Substitutions in a nanobody against ribonuclease VapC

The target is ribonuclease VapC from Ruania, possibly a single domain of it: MIVVDTNVLSEPLRPSPDPLVLAWLAGHQQQIALTTISIAELLYGARRLPKGRGQSHLLAAIDQLVESAADRLYDFDRAAAASYASLRSERDRAGQPGATEDLMIAGICRVHHASLATRNGRDFLGCGLQLIDPWSPHTTQP

The starting nanobody, numbered sequentially rather than by an antibody scheme: QVQLVESGGGLVQPGRSLRLSCAASGYDFSDFSTAWYRQAPGKQRELVASISINGGTYYADSVKGRFTISRDNGKNTVYLQMNSLKPEDTAVYYCNVAVLFYWGQGTQVTVSS

Backbone model:
Amino acid sequence: MIVVDTNVLSEPLRPSPDPLVLAWLAGHQQQIALTTISIAELLYGARRLPKGRGQSHLLAAIDQLVESAADRLYDFDRAAAASYASLRSERDRAGQPGATEDLMIAGICRVHHASLATRNGRDFLGCGLQLIDPWSPHTTQP
Amino acid sequence: QVQLVESGGGLVQPGRSLRLSCAASGYDFSDFSTAWYRQAPGKQRELVASISINGGTYYADSVKGRFTISRDNGKNTVYLQMNSLKPEDTAVYYCNVAVLFYWGQGTQVTVSS
Repeated sequence: MIVVDTNVLSEPLRPSPDPLVLAWLAGHQQQIALTTISIAELLYGARRLPKGRGQSHLLAAIDQLVESAADRLYDFDRAAAASYASLRSERDRAGQPGATEDLMIAGICRVHHASLATRNGRDFLGCGLQLIDPWSPHTTQP
Repeated sequence: QVQLVESGGGLVQPGRSLRLSCAASGYDFSDFSTAWYRQAPGKQRELVASISINGGTYYADSVKGRFTISRDNGKNTVYLQMNSLKPEDTAVYYCNVAVLFYWGQGTQVTVSS
């Protein structure tokens, strides 16, 4: 399974999506998993928009996305919380603190033994994850 | 509830044309990008063409110059005009709008003598 971050997940919803990312998502649709952390970020981004037709359509699109992926939507549950706490402690000791949301996503990925698709792979270095950049088809190994 | 219905497929001879339609309900195409994909037997689904919210278009190299994507926002419909069809274009054609995991049944295009 490949967990996608918010940037990857939002690409089809953008006004001018990158066709390489669209093709990547279509080719991997059976392997893709989402997190409730990314859904929270999408919903927050939509609720920041002015009230009106654009906001309402984006909220509806996010609801359909969540509904369609219900069996592949990973929660930040008790196991993910334990994984996050261990990962954050390790990174703090190494002098490499990360954003809370990023470390929560990384914790979820570790619980599920999932790869992470992200545009910002540097934010996840040292988290023990296999990283994939859908914008750059060649994976750079650490 | 979003529903996408593809139509306009059929059996045609090489060099002929078809026009595919993707009609949406419960959804406004003007707010999101729409794309056509195709899947031939034993092959992966591939992106054929897309049209962005701003009207910008993308075409796969294999169809560039032969296929044209367009939309009619008044009818909430996206079209794929397929000219100079080749046997290699034989596939099931699907449309998708901003929802990666919803795929209709598609429409079959068969190009054969």

All structures and changes in binding are computational predictions, unconfirmed by measurement.

Candidate 1. For binding to the target, S33K is predicted to be very harmful. In the starting design, S33 of CDR1 rests against target P17; with lysine, the nanobody has no reliable placement. A long, charged chain probably fits poorly beside this proline. The starting design remains the running best.

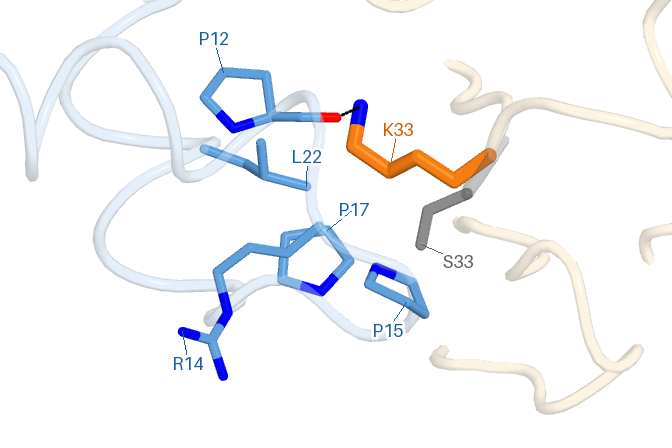
S33K near target P15 and P17, with the old side chain gray, the new one orange and target residues blue. The close-ups each come from a single predicted structure, whose polar contacts are dashed; a bond that most other predictions lack is treated as absent in the text.

Candidate 2. The predicted binding verdict on S33K with Y102P is much worse. Binder Y102, in CDR3, originally lies against target S68. Proline removes that aromatic side chain and constrains the backbone, and the complex is again uncertain. Because S33K is damaging alone, the effect of Y102P cannot be judged.

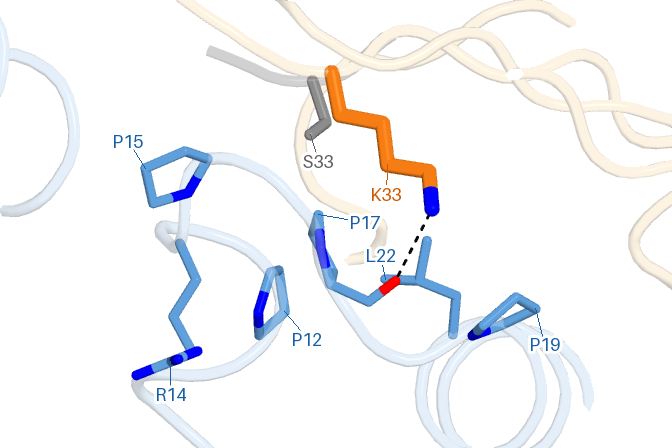
S33K, from the double substitution, near target P15, P17 and P19.

Candidate 3. Binding of the target after D31E, F32H and Y58Q is predicted to deteriorate sharply. In CDR1, D31 forms a salt bridge with target R53 and a hydrogen bond to H57, while F32 lies against target L13, H57 and A61. In CDR2, Y58 covers target P19. No dependable pose survives. Making two aromatic positions more polar may cost nonpolar contact, but the three effects cannot be separated.

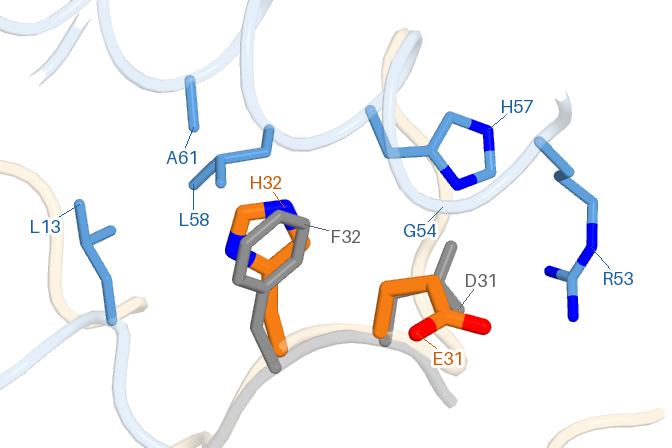
D31E and F32H, laid onto the earlier pose, near target L13, R53, H57 and A61.

Candidate 4. For binding, A98E is predicted to be severely detrimental. A98 in CDR3 only grazes target P12 and L13, yet glutamate leaves the docking uncertain. A larger, charged group would plausibly be crowded and poorly solvated beside these nonpolar residues.

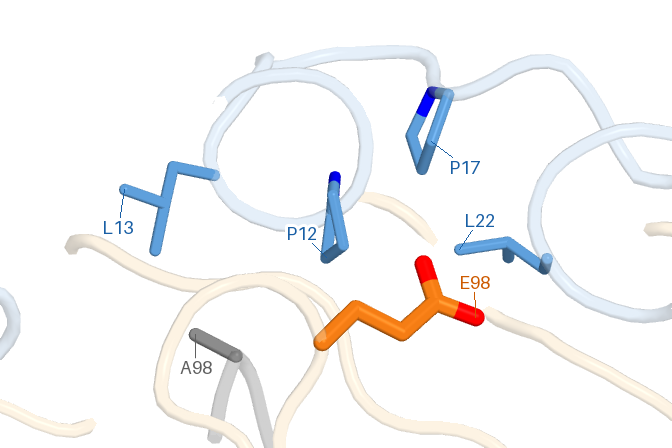
A98E, laid onto the earlier pose, near target P12 and L13.

Candidate 5. The computed verdict on S33D in the binder is much worse. The serine that touches target P17 becomes a carboxylate, and no convincing complex forms. Both charges now fare badly here, suggesting a snug site that favors a neutral residue.

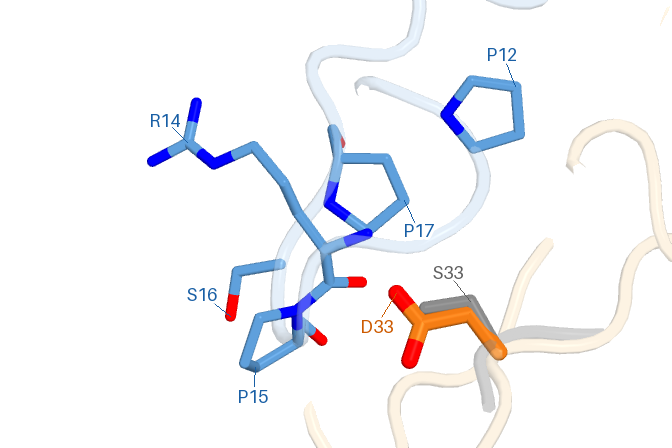
S33D, laid onto the earlier pose, near target P15, S16 and P17.

Candidate 6. Binding after D28E is predicted to remain comparable. D28 in CDR1 forms a salt bridge with target R53, whereas the longer glutamate finds no stable partner. Binder F101 also loses target L34. The bridge appears dispensable, but with no gain the substitution is not kept.

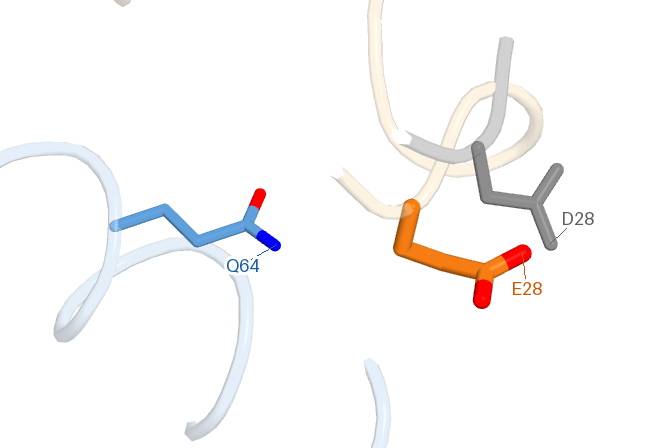
D28E near target Q64, with the old binder laid onto the new pose.

Candidate 7. For binding to the target, L100R is predicted to be highly damaging. L100 in CDR3 meets target L25, one leucine against another; with arginine, the pose is unresolved. This nonpolar patch probably accommodates a long, charged side chain poorly.

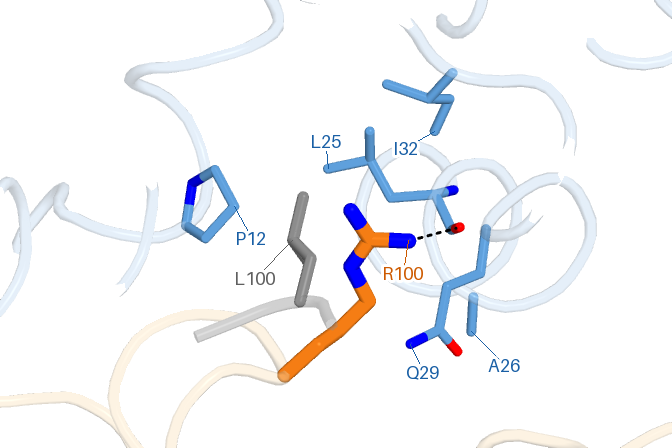
L100R near target P12, L25 and A26.

Candidate 8. The predicted verdict on S52K is far weaker binding. S52 in CDR2 sits against target S16, between two prolines, and the lysine variant has no trustworthy placement. Its length or charge may prevent a close approach to this loop.

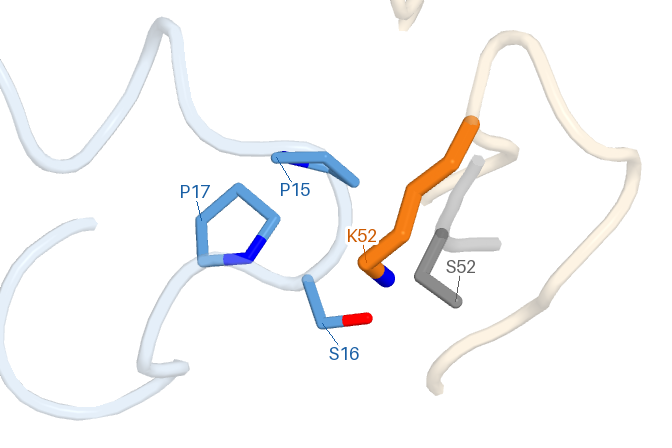
S52K beside target P15, S16 and P17.

Candidate 9. Binding after S33G is predicted to deteriorate greatly. Glycine removes the side chain that touches target P17, and the docking becomes unreliable. Avoiding charge is therefore insufficient: the site seems to need a small side chain to fill it or to steady CDR1.

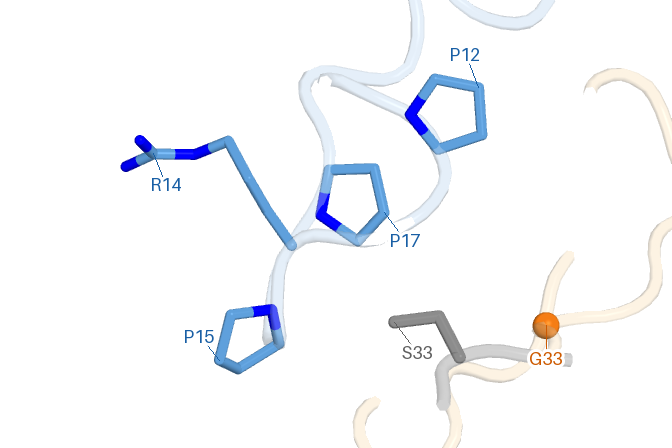
S33G near target P12, P15 and P17.

Candidate 10. For binding, I53R is predicted to be beneficial. Like isoleucine, arginine at this CDR2 position lies against target P15 and keeps a hydrogen bond between the two backbones. Elsewhere, binder A98 gains contact with target P12, and binder F101 loses target A69. These small changes do not clearly explain the gain. This becomes the running best.

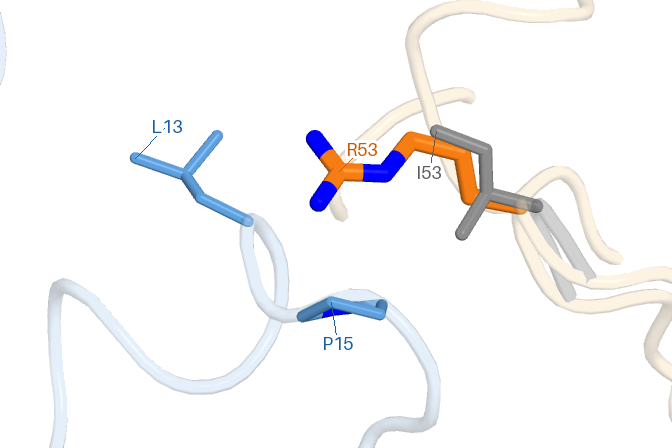
I53R beside target L13 and P15.

Candidate 11. The computed binding verdict on S33T with N54D is an improvement. T33 keeps the contact with target P17, while position 54 in CDR2 still only brushes target P15 and S16. Threonine retains the hydroxyl and adds a methyl, which may fill the site better, but neither substitution is tested alone. Both join I53R in the running best.

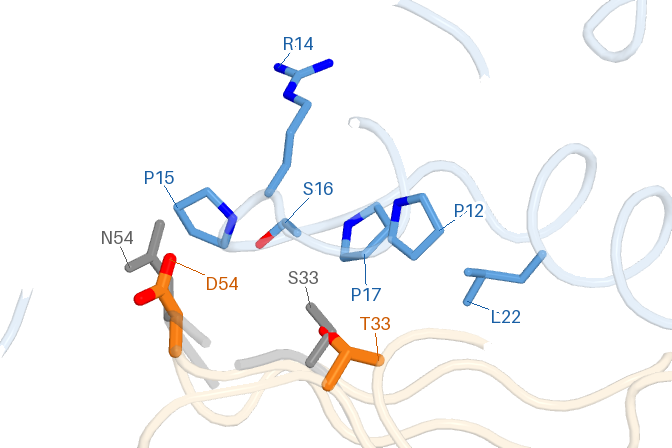
S33T and N54D near target P15, S16 and P17.

Candidate 12. Binding after D28S is predicted to stay about the same. Serine gives up the salt bridge with target R53 and makes no lasting contact. As with D28E, losing the bridge costs little, perhaps because water competes for both charges. The running best keeps D28.

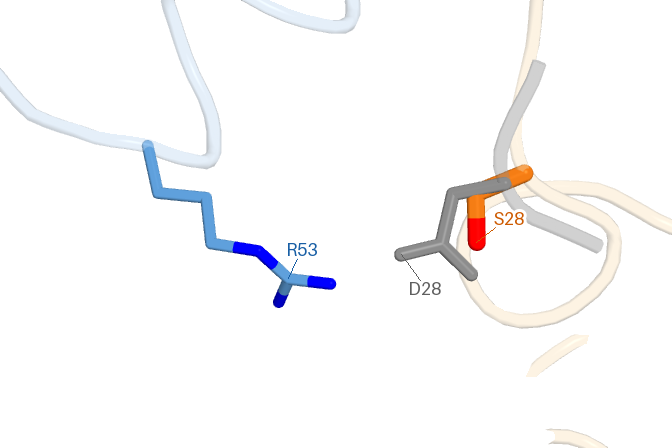
D28S near target R53.

Candidate 13. For binding to the target, D31Y is predicted to be favorable. D31 touches and hydrogen-bonds to target H57; tyrosine reaches target L13, H57, L58 and A61 and hydrogen-bonds to the L13 backbone. The pose shifts. Binder R53 also bonds to that backbone, while binder T33 and Y37 gain target L22 and A23, respectively. Binder D28 loses its salt bridge, V2 loses target Q64, and F32 loses target H57. Broader nonpolar contact plausibly outweighs these losses, and Y31 is carried forward.

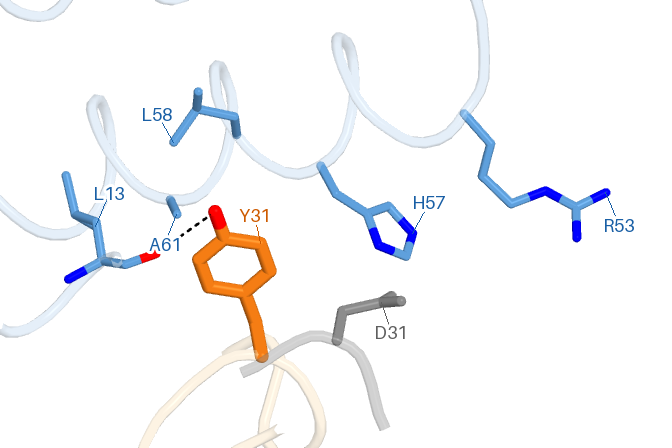
D31Y among target L13, H57, L58 and A61.

Candidate 14. The predicted verdict on S52N, V99N and L100H together is better binding. N52 settles against target S16, which serine by now only skims. In CDR3, V99 touches target P12 and L65; asparagine keeps L65 and hydrogen-bonds to target S68 and the Q64 backbone. L100, by now against target Q64 and S68, gives way to a histidine against P12, L25 and A26. The pose shifts again: binder V2 regains target Q64, Y27 meets target A61, and D28 recovers its bridge, while Y31 loses target L13 and A61. The new hydrogen bonds and ring packing may both help, but no single substitution can be credited. All three enter the running best.

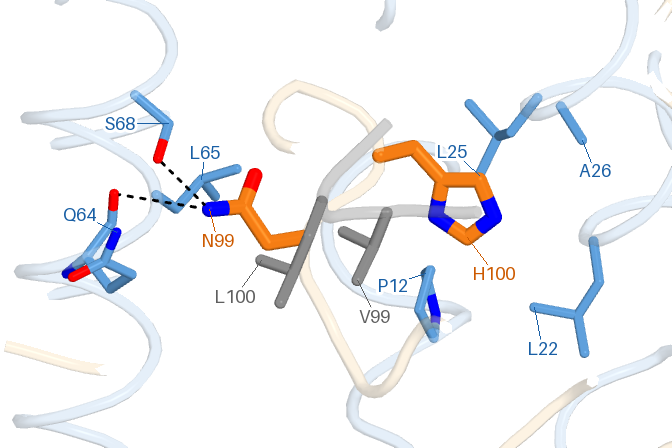
V99N and L100H near target P12, L25, A26, Q64 and S68.

Candidate 15. Binding after Y27F is predicted to deteriorate. Y27 in CDR1 rests on target A61, whereas phenylalanine only grazes Q64. Binder N99 also loses target L65 and its bond to the Q64 backbone. The tyrosine hydroxyl may help position both loops, and Y27 stays.

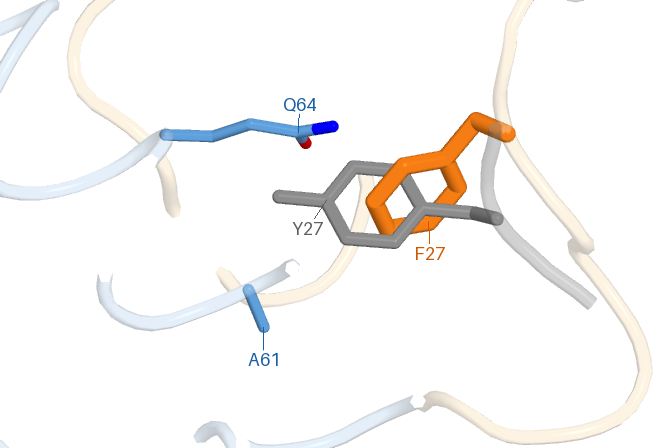
Y27F near target A61 and Q64.

Candidate 16. For binding, F101L is predicted to be harmful. F101 in CDR3 fills a site formed by target I32, L34, L65, S68, A69 and R72. Leucine keeps the nonpolar partners but misses S68 and R72, suggesting that it is too small to span the site.

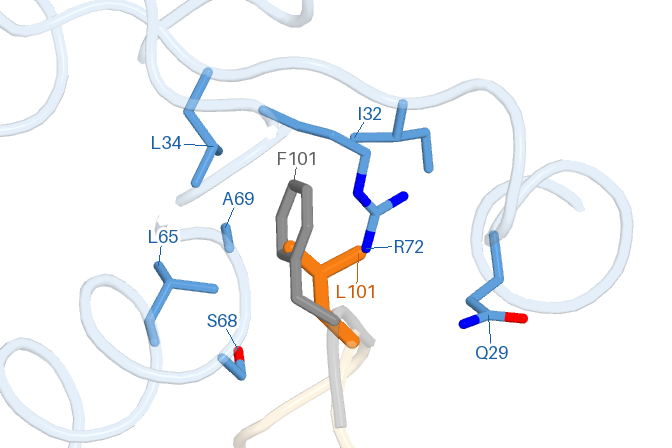
F101L among target I32, L34, L65, S68, A69 and R72.

Candidate 17. The computed verdict on F101N in the binder is much worse. Of the phenylalanine's partners, asparagine retains only target S68, and binder H100 loses target A26. The steeper decline than with leucine suggests that nonpolar character matters as well as size. F101 stays.

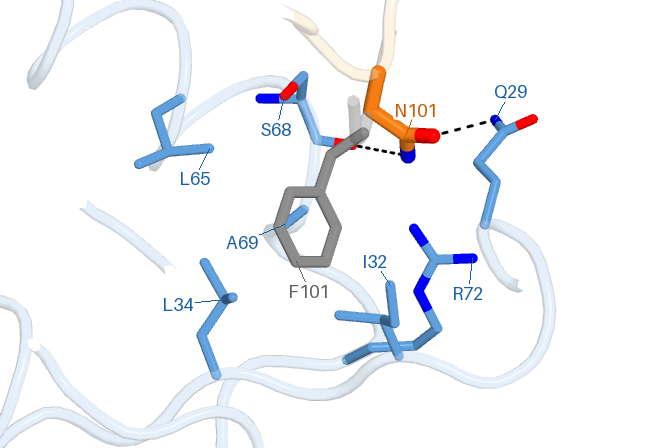
F101N near target I32, L34, L65 and S68.

Candidate 18. Binding after Y58W is predicted to remain comparable. Tryptophan covers target P19 as tyrosine does, while binder N99 loses its bond to the target Q64 backbone. Either ring seems to suit the proline, and the larger one is not adopted.

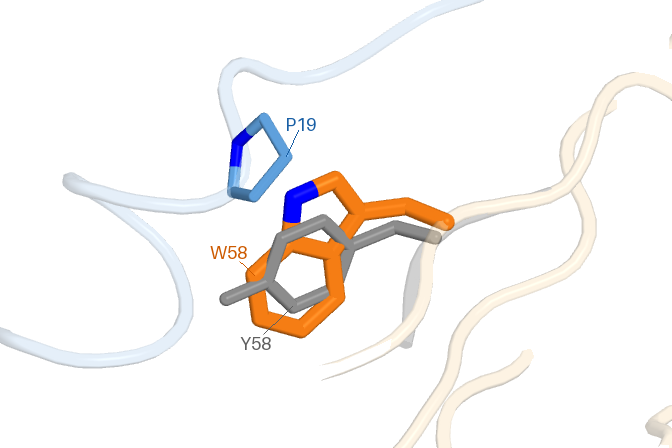
Y58W against target P19.

The overall best is candidate 14, carrying D31Y, S33T, S52N, I53R, N54D, V99N and L100H. It has a confidently modelled interface and is predicted to bind far better than the starting design.

Its sequence is: QVQLVESGGGLVQPGRSLRLSCAASGYDFSYFTTAWYRQAPGKQRELVASINRDGGTYYADSVKGRFTISRDNGKNTVYLQMNSLKPEDTAVYYCNVANHFYWGQGTQVTVSS

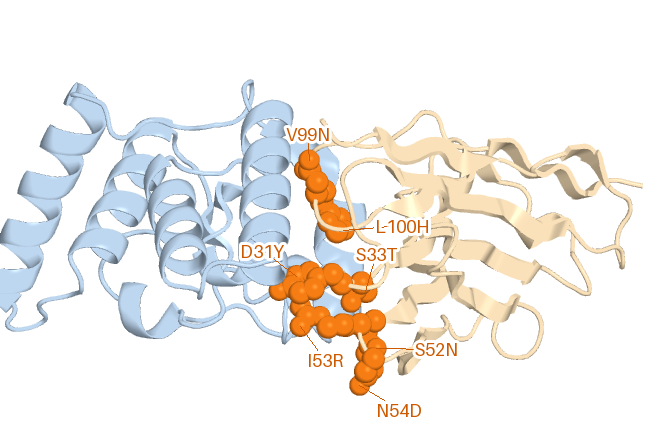
The final complex, with the target pale blue, the binder pale orange and the side chains that differ from the start as orange spheres.

The predictions favor a large nonpolar ring at binder position 101, set among target I32, L34, L65 and A69. They also favor tyrosine at 31 beside target H57 and at 27 against target A61, with binder F32 covering target L13 and L58, although F32 is never varied alone. Either tyrosine or tryptophan serves at 58, over target P19.

Along the target's P15 to P17 loop, the predictions favor a small hydroxyl-bearing residue at binder position 33, a compact neutral one at 52, and arginine over isoleucine at 53, with its backbone bond to P15 intact. In CDR3, N99 bonding to target Q64 and S68 and H100 against target L25 are favored as part of a combination with N52. The salt bridge from binder D28 appears optional where tested. The changes to avoid, by these predictions, are charge or glycine at 33, lysine at 52, glutamate at 98, arginine at 100, loss of the hydroxyl at 27, and a smaller or polar residue at 101.